Swaps in a nanobody against an ATP synthase delta/epsilon subunit domain

The target is the ATP synthase F1 complex delta/epsilon subunit N-terminal domain-containing protein from Candidatus Saccharibacteria bacterium.

Target sequence: MAFGKKKAAVAPKEEAKPQKKEELKDEKGKPLMHVKVYAPFKNYFDEPAYSISAENHTGPFDILPRHHNFMTLMSACEMKIVAPTGDKTIRITRAVMHVKADQVVVFLDV

Starting nanobody, the binder: QVQLVESGGGSVQAGGSLRLSCAASGNISSINIYGWFRQAPGKEREGVAALLLVFGRTYYADSVKGRFTVSLDNAKNTVYLQMNSLKPEDTALYYCAAIDLEELLQRKPPDEWNYWGQGTQVTVSA

A model of the two together, with the target as the first chain:
Amino acid sequence: MAFGKKKAAVAPKEEAKPQKKEELKDEKGKPLMHVKVYAPFKNYFDEPAYSISAENHTGPFDILPRHHNFMTLMSACEMKIVAPTGDKTIRITRAVMHVKADQVVVFLDV
Amino acid sequence: QVQLVESGGGSVQAGGSLRLSCAASGNISSINIYGWFRQAPGKEREGVAALLLVFGRTYYADSVKGRFTVSLDNAKNTVYLQMNSLKPEDTALYYCAAIDLEELLQRKPPDEWNYWGQGTQVTVSA
């Protein structure tokens, strides 16, 4: 059975379905986004995450997977990242956040 | 798509001054941060100074605060590192670097900074 397959005509065609590239999900299918948090000389986080909670000049906000393109200057806050590897809190004074295509980059002014 | 070329390195006695230059060319309007790094023989590369254009701020490693100043000449697209009161421990190969935050979103290199110069040597004798 396992040694007899030569061409899986159905499987290759199924892999060609149109969808967003690099859609991250955990093993249960829960959506993920890739989050990178860094400062001029240090990397603080570089992993998949379920959500980010932070603050800007309009108040608290959350970023989830499939968020639209978004850029903001962040205010002083405790930024909370919920991730498969556990929750992480990073205290920030200022930062810039860029969100695009399930990718999030946060650059800290520490 | 961005090129960085350092110059201005050399030899100087302790207490002296040097000014390093980093000429930036290419698609530089998208650069958010410039930085200076250094690497002494047998040591890991370390951050020295950063110019955070996105915040309008400068940042310095504790070891150089008050002695080094980073600045940008927009007309020449050149980043400077003014190094005063130089000490023998400042001896190192100095690198200019830059970050384009939007480019990082589209690329996943292991390096935290997108662009690097080839370095310029600074030697401070006692």

Structures and binding outcomes alike are computed here, not measured, and should not be taken as experimental results. Residues are numbered sequentially along each chain as shown.

Mutant 1. In CDR3 of the starting binder, what do Arg107→Ser and Glu112→Gln do together, each trading a charged side chain for a small or neutral polar one? Prediction: the pair is predicted to be advantageous, and it becomes the running best. Arg107 has no lasting contact with the target, whereas Ser107 forms a backbone hydrogen bond to the target's Lys36. Glu112 only grazes the target, while Gln112 rests against Tyr38 and its side chain hydrogen-bonds to the backbone of Ala39. A neutral amide probably suits this exposed backbone, but the two swaps are not separated, so neither can claim the gain.

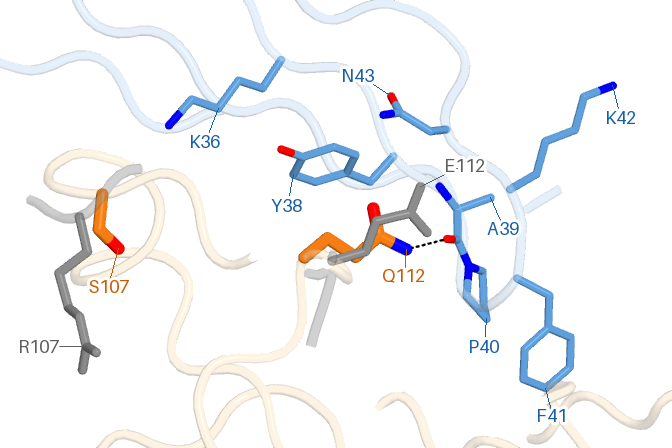
Close-up of Arg107→Ser and Glu112→Gln, with the old side chains gray, the new ones orange and target residues including Lys36, Tyr38 and Ala39 in blue. Throughout, dashed lines are the polar contacts of just the one model drawn; the text counts only contacts that most of the models share.

Mutant 2. What does Phe55→Tyr do in CDR2, where it adds a single hydroxyl to an aromatic ring? Prediction: this swap is predicted to be harmful, so the running best stands. Tyr55 still lies against the target's Arg94, Ala95, Val96 and Asp109, and its side chain adds a hydrogen bond to the backbone of Ala95. Elsewhere, the binder's Leu52 loses its contact with the target's Pro40. One possible reason is that pulling the polar hydroxyl out of water costs more than the new bond returns.

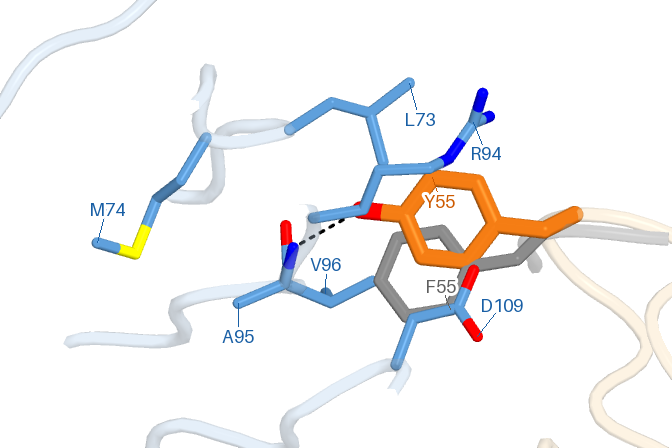
Close-up of Phe55→Tyr, the old binder laid onto the new pose, with target residues including Arg94, Ala95, Val96 and Asp109.

Mutant 3. What follows from joining Arg57→Gln in CDR2, which removes a positive charge, with Leu104→Val in CDR3, which trims a greasy side chain? Prediction: together they are predicted to be damaging, and neither is kept. Arg57 forms a salt bridge with the target's Asp109 despite sitting near the like-charged Arg94; Gln57 keeps only a contact with Arg94. Val104 still touches Tyr38 and Val105, and its backbone now hydrogen-bonds to Lys36. The lost charge pairing is a plausible cause, though this mutant cannot separate the two swaps.

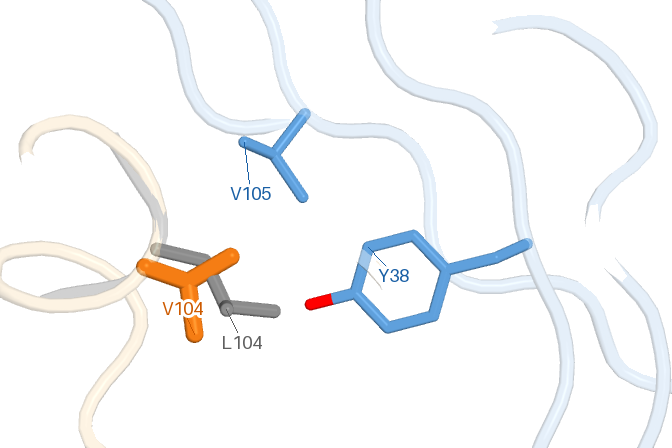
Close-up of Leu104→Val beside the target's Tyr38 and Val105.

Mutant 4. Within CDR2, how does the running best respond to Arg57→Gln plus Tyr59→Phe, which together remove a charge and a hydroxyl? Prediction: a harmful result is predicted, and the running best is unchanged. The salt bridge from Arg57 to the target's Asp109 disappears again. Tyr59 hydrogen-bonds to Asp109 and to the backbone of Val110; Phe59 makes neither bond, though it still lies against Pro40 and Asp109 and reaches Leu108. Without a hydroxyl, Phe cannot replace those bonds, which probably contributes, but the share owed to each swap is unknown.

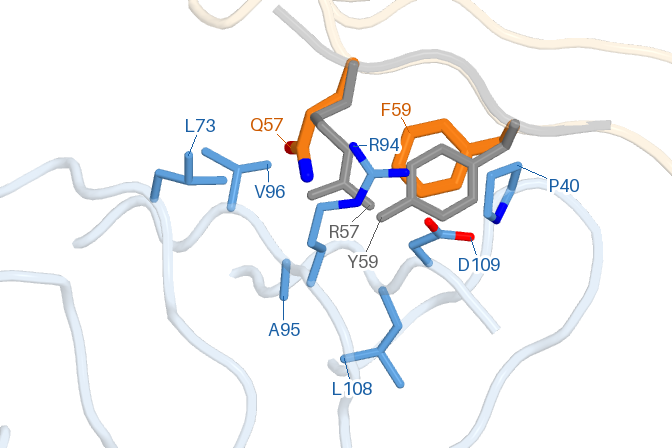
Close-up of Arg57→Gln and Tyr59→Phe, the old binder laid onto the new pose, with target residues including Pro40, Arg94, Leu108 and Asp109.

Mutant 5. What if Ile33→Lys in CDR1 puts a charge where a greasy side chain was, while Phe55→Leu in CDR2 replaces a ring with a smaller branched chain? Prediction: the pair is predicted to be damaging and is dropped. Ile33 rests on the target's Phe107; Lys33 instead hydrogen-bonds through its side chain to the backbone of Pro40. Leu55 meets Leu73, Val96 and Val110 but gives up Arg94, Ala95 and Asp109. The binder also shifts, and Arg57 loses its salt bridge with Asp109. A charged chain is probably a poor substitute beside Phe107, but the blame may be shared.

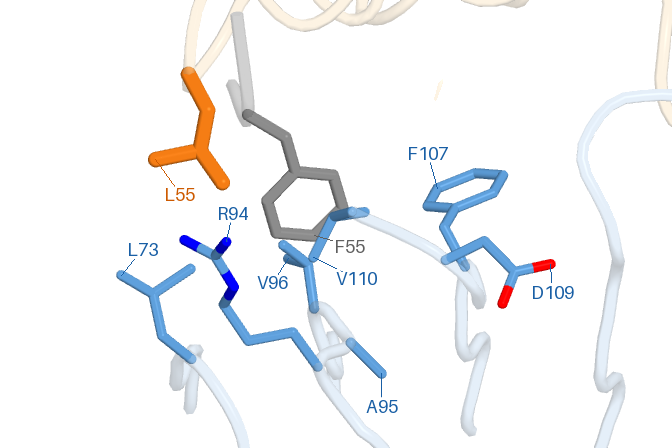
Close-up of Phe55→Leu near target residues including Leu73, Arg94, Val96 and Asp109.

Mutant 6. Two conservative swaps come next: Tyr34→Phe in CDR1 and Leu101→Val in CDR3. Do they matter? Prediction: they are predicted to be tolerated, with no clear change, so the running best stays as it is. Tyr34 makes no lasting contact, while Phe34 reaches the target's Phe3. Leu101 and Val101 both sit against His98 and Phe107. The pose moves a little, gaining some contacts, such as the binder's Val54 with the target's Val96, and losing others, such as Leu52 with Phe107. Similar greasy chemistry at position 101 may explain the small effect.

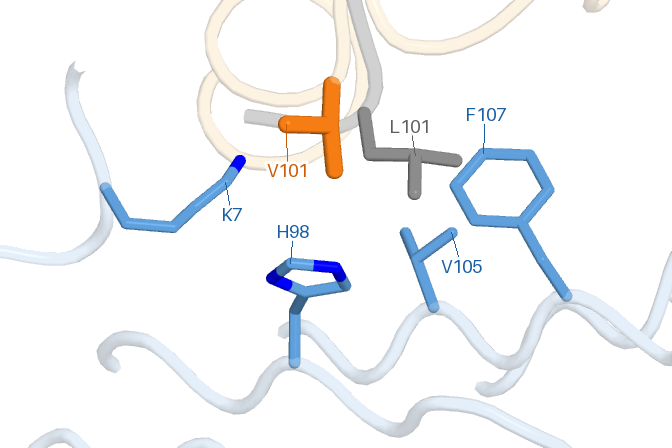
Close-up of Leu101→Val, the old binder laid onto the new pose, with target residues including His98, Val105 and Phe107.

Mutant 7. In CDR3, what is the effect of Lys108→Ala, which cuts a long charged chain to a stub? Prediction: it is predicted to be harmless, about level with the running best, and is not carried forward. Both Lys108 and Ala108 do no more than brush the target's Lys36. With so little contact at stake, there is probably little to lose.

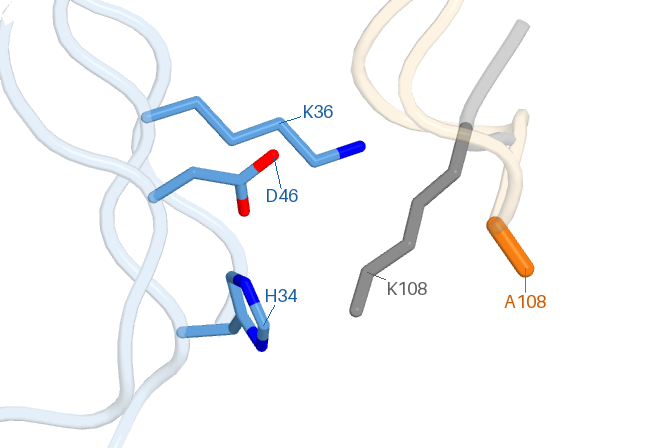
Close-up of Lys108→Ala near the target's His34, Lys36 and Asp46.

Mutant 8. Can CDR3 take two trimmed side chains at once, Ile99→Val and Leu101→Val? Prediction: the pair is predicted to be helpful and becomes the new running best. Val99 keeps its place against the target's Phe107, and Val101 keeps both His98 and Phe107. The pose shifts so that the binder's Asn32 and Leu104 also meet Phe107 and Val54 meets Val96, while Leu52 leaves Pro40 and Phe107. Slimmer side chains may make room for neighbors around Phe107. The credit belongs to the pair, since neither swap is tested alone.

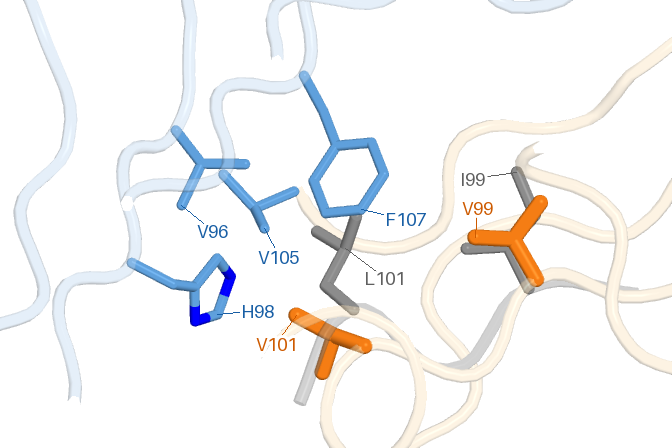
Close-up of Ile99→Val and Leu101→Val around the target's Val96, His98, Val105 and Phe107.

Mutant 9. What happens when Tyr59→Ser in CDR2 and Leu105→Asn in CDR3 replace two large side chains with small polar ones? Prediction: the combination is predicted to be severely damaging, and the running best stands. Ser59 hydrogen-bonds through its side chain to the backbone of Val110 but loses Pro40 and Asp109. Leu105 covers His98, Lys100, Gln103 and Val105; Asn105 just grazes Gln103. The pose shifts, and hydrogen bonds from Leu104 and Gln112 are lost as well. Less greasy surface is a likely factor, but this mutant does not show which swap does more harm.

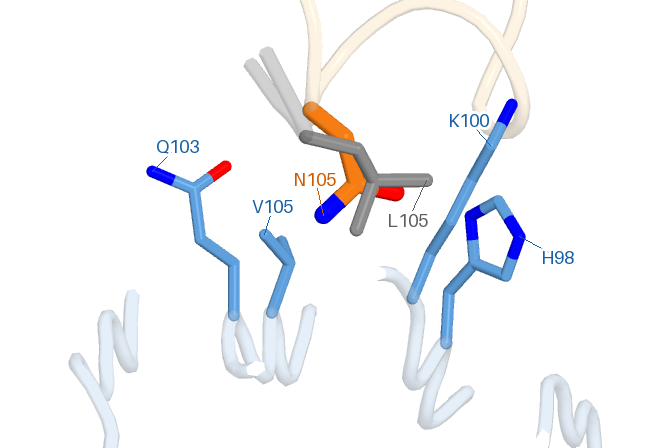
Close-up of Leu105→Asn near the target's His98, Lys100, Gln103 and Val105.

Mutant 10. How does the binder fare when two aromatic side chains become small aliphatic ones, Phe55→Val in CDR2 and Trp113→Leu in CDR3? Prediction: this pair is predicted to be highly harmful and is rejected. In the running best, Phe55 spans Leu73, Arg94, Ala95, Val96 and Asp109, while Trp113 lies on Pro40 and Phe41 and hydrogen-bonds to the backbone of Pro40. For the mutant, the model does not settle on a trustworthy arrangement, so its new contacts cannot explain the result. Losing two broad rings is a reasonable suspect, with no way to divide the blame.

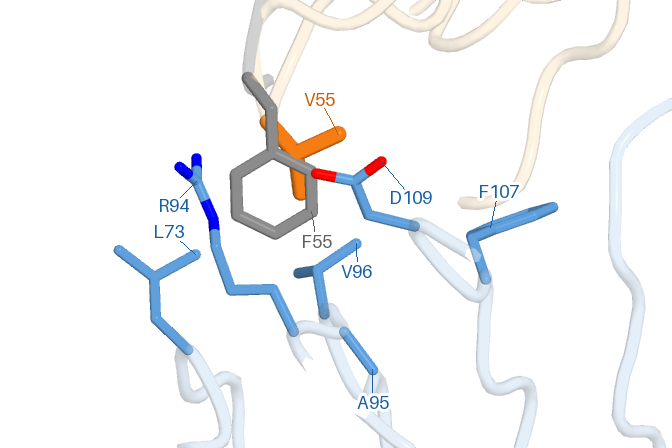
Close-up of Phe55→Val, the variant laid onto the earlier design's pose, with target residues including Leu73, Arg94, Val96 and Asp109.

Mutant 11. At CDR3 position 105, what does Leu105→Tyr do, bringing in a ring that carries a hydroxyl? Prediction: the swap is predicted to be damaging, and Leu105 stays. Tyr105 still lies against the target's His98, Lys100 and Val105 but no longer meets Gln103. The added polarity may suit this greasy contact less well than plain hydrocarbon does.

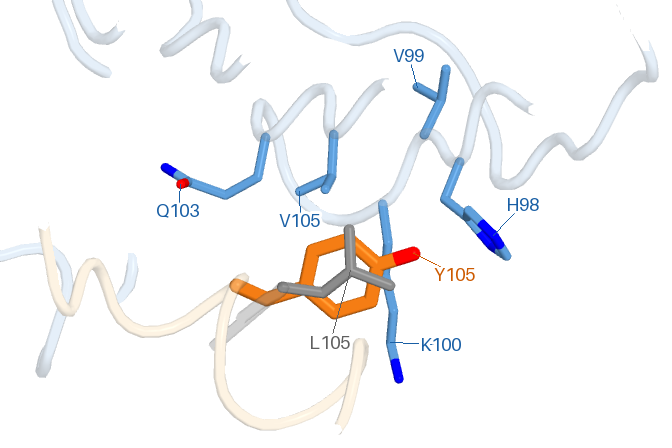
Close-up of Leu105→Tyr near target residues including His98, Lys100, Gln103 and Val105.

Mutant 12. What does Leu104→Phe do in CDR3, where a branched chain gives way to a bulkier flat ring? Prediction: it is predicted to be very harmful, and the running best is kept. Leu104 touches Tyr38, Val105 and Phe107, and its backbone hydrogen-bonds to Lys36. Phe104 holds Tyr38 and Val105 and lies against Lys36, but loses Phe107 and the backbone bond. As the pose shifts, the binder's Asn32, Val99 and Val101 all lose Phe107 too. The ring is probably too bulky for this spot.

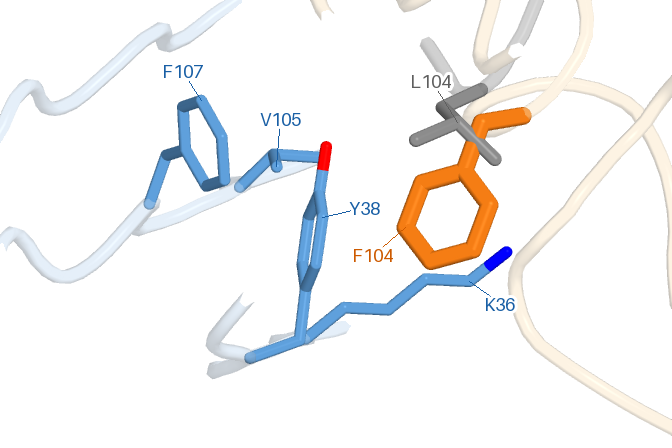
Close-up of Leu104→Phe near the target's Lys36, Tyr38, Val105 and Phe107.

Mutant 13. What does Leu105→Asn do in CDR3 as a single swap? Prediction: on its own it is predicted to be profoundly damaging, so Leu105 remains. Asn105 keeps no lasting contact with the target, the pose shifts, and Gln112 loses its hydrogen bond to the backbone of Ala39. A short polar amide probably cannot replace the greasy cover that Leu provides. This swap alone is therefore enough for a large predicted loss, though what Ser59 adds in mutant 9 stays open.

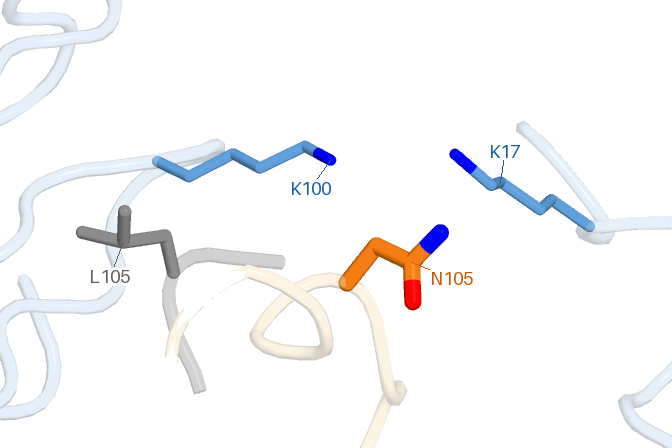
Close-up of Leu105→Asn, the old binder laid onto the new pose, with the target's Lys17 and Lys100.

Mutant 14. If position 105 stays greasy but becomes smaller, as in Leu105→Val, does the binder hold up? Prediction: the swap is predicted to be harmful, though less so than Asn, and is not adopted. Val105 still meets the target's His98, Lys100 and Val105 but loses Gln103. Nearby, Gln106 gains Lys100, while Gln112 loses its hydrogen bond to the backbone of Pro40. The shorter side chain probably covers too little of the surface.

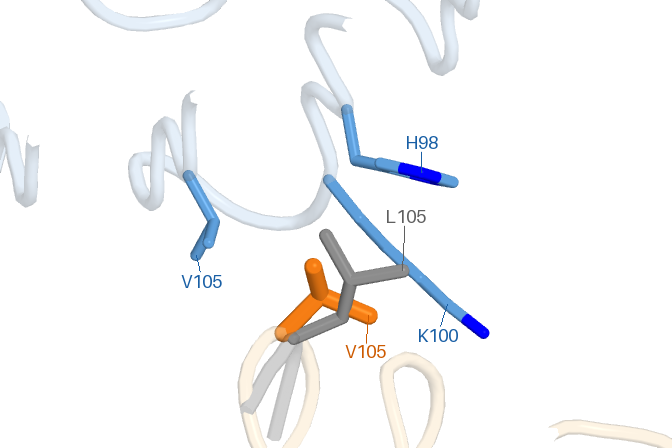
Close-up of Leu105→Val, the old binder laid onto the new pose, with the target's His98, Lys100 and Val105.

Mutant 15. In CDR1, what does Asn32→Glu do by replacing a neutral amide with a negatively charged acid? Prediction: it is predicted to be advantageous, and Glu32 joins the running best. The listed contacts do not explain the gain, because both side chains hydrogen-bond to the target's His98 and rest on Phe107. The negative charge may suit His98, which can carry a positive one.

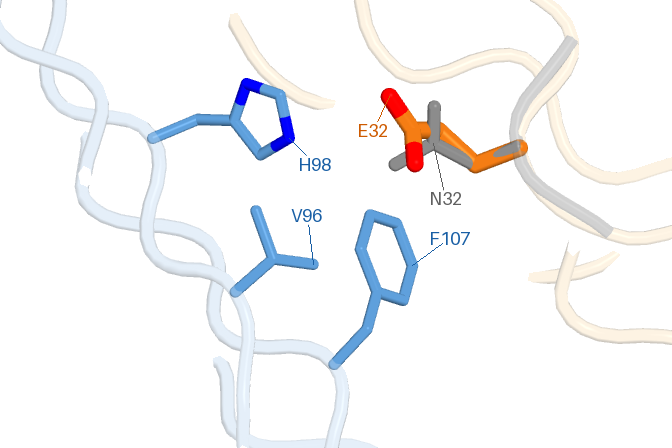
Close-up of Asn32→Glu near the target's Val96, His98 and Phe107.

Mutant 16. What is the outcome of Leu105→Trp, which puts the largest aromatic side chain at this CDR3 position? Prediction: the swap is predicted to be tolerated, roughly matching the running best, and Leu105 is retained. Trp105 keeps His98, Lys100, Gln103 and Val105 and adds the target's own Val99. Ile33 also gains Pro40, and the backbone of Pro110 hydrogen-bonds to Asn43. Trp's large greasy surface probably preserves the cover Leu gives, yet the extra contacts bring no predicted gain.

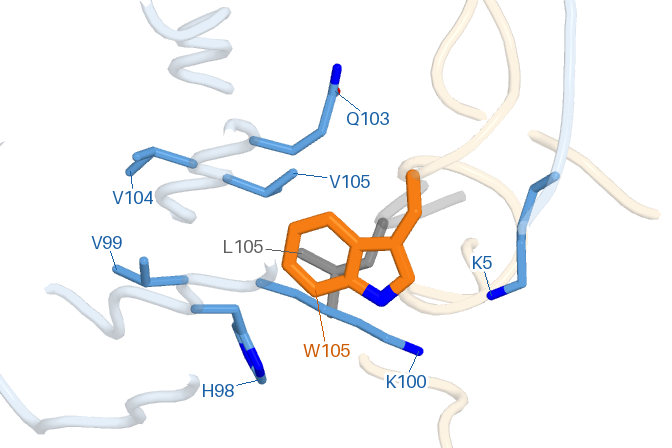
Close-up of Leu105→Trp near target residues including His98, Val99, Lys100, Gln103 and Val105.

Mutant 17. Now that the running best carries Glu32, what does Leu104→Phe do? Prediction: it is predicted to be harmful here too, and Leu104 stays. Phe104 reaches Lys36 and keeps Val105 and Phe107 but gives up Tyr38. In CDR2, Tyr59 exchanges its hydrogen bond to Asp109 for one to the backbone of Leu108, and Leu52 loses Asp109. As in mutant 12, excess bulk is the likely problem, although the predicted loss is smaller this time.

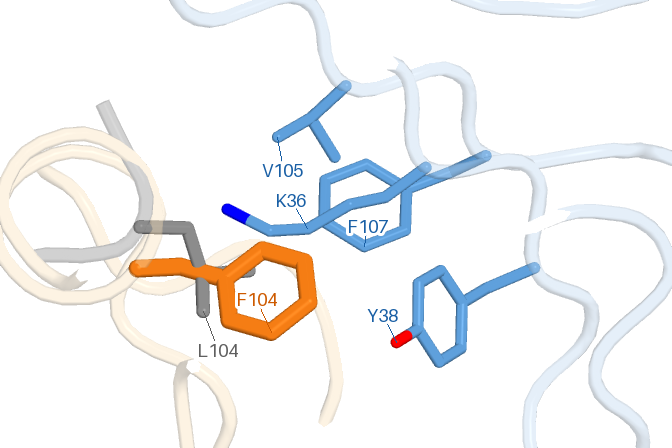
Close-up of Leu104→Phe, the old binder laid onto the new pose, with the target's Lys36, Tyr38, Val105 and Phe107.

Mutant 18. Near the end of CDR3, what does Trp113→Tyr do, exchanging one aromatic side chain for a smaller one? Prediction: the swap is predicted to be helpful, and Tyr113 enters the running best. Like Trp113, Tyr113 lies against Pro40 and hydrogen-bonds through its side chain to that residue's backbone. It gives up Phe41, and Gln112 loses its own bond to the backbone of Pro40, while Ile33 gains contact with Pro40. Tyr keeps both an aromatic face and a hydrogen-bonding group in a smaller side chain, which may suit this spot.

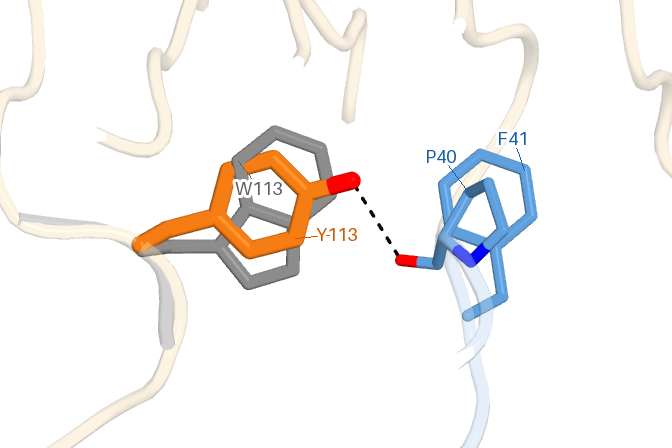
Close-up of Trp113→Tyr, the old binder laid onto the new pose, with the target's Pro40 and Phe41.

Mutant 19. What does Pro109→Met do in CDR3, replacing a rigid residue with a long, flexible one? Prediction: it is predicted to be harmless, with no clear change, and Pro109 is kept. Both residues make only glancing contact with the target's Lys36, so the side chain probably has little influence here.

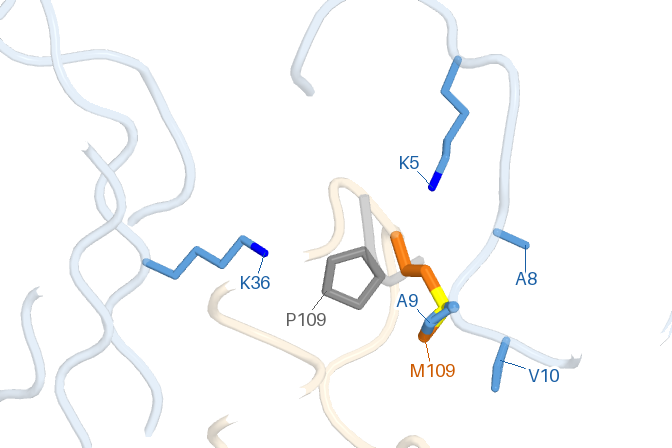
Close-up of Pro109→Met near target residues including Lys5, Ala8, Val10 and Lys36.

The overall best is the running best after mutant 18. It carries Glu32, Val99, Val101, Ser107, Gln112 and Tyr113, and is predicted to bind far better than the starting design.

Final binder sequence: QVQLVESGGGSVQAGGSLRLSCAASGNISSIEIYGWFRQAPGKEREGVAALLLVFGRTYYADSVKGRFTVSLDNAKNTVYLQMNSLKPEDTALYYCAAVDVEELLQSKPPDQYNYWGQGTQVTVSA

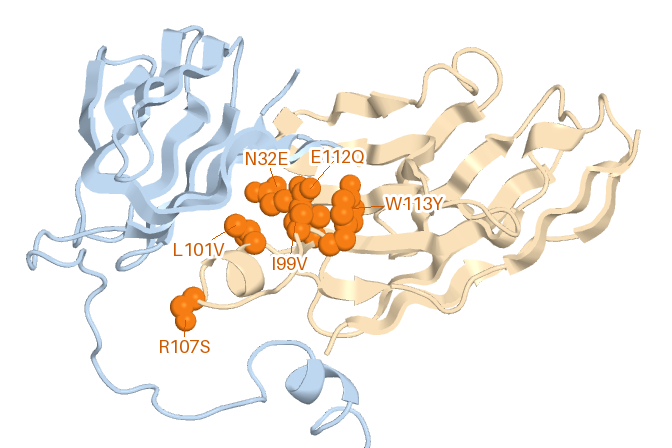
The whole final complex, with the target pale blue, the binder pale orange and the side chains that differ from the start shown as orange spheres.

What this target wants from a binder

The predictions favor a greasy CDR3 surface against the target's His98, Val105 and Phe107. Position 105 needs a sizeable hydrophobic side chain: Leu and Trp do about equally well, Val and Tyr do worse, and Asn does far worse. Position 104 favors Leu, since Phe is harmful in both backgrounds tried; Val appears there only in a losing pair. Val at 99 and 101 is favored as a pair.

Around Pro40, the predictions favor Tyr over Trp at position 113, where the side chain combines an aromatic face with a hydrogen bond to the target's backbone. Gln112 reaches the neighboring backbone at Ala39, but its benefit is tied to Ser107. In CDR1, Glu32 is favored beside His98, while Ile33 is best left greasy, with the caution that Lys33 was tried only alongside another swap.

In CDR2, Phe55 looks best kept as it is. Tyr alone is harmful there, and Leu and Val appear only in losing pairs. Arg57, which pairs with Asp109, and Tyr59, which can hydrogen-bond to it, also look worth keeping, though the evidence again comes only from combined swaps.

The main things to avoid are small polar side chains at 105, extra bulk at 104 and a lone hydroxyl added at 55. Positions 108 and 109 hardly meet the target, and the swaps tried there change little. More contacts, or one new hydrogen bond, do not guarantee a better predicted binder.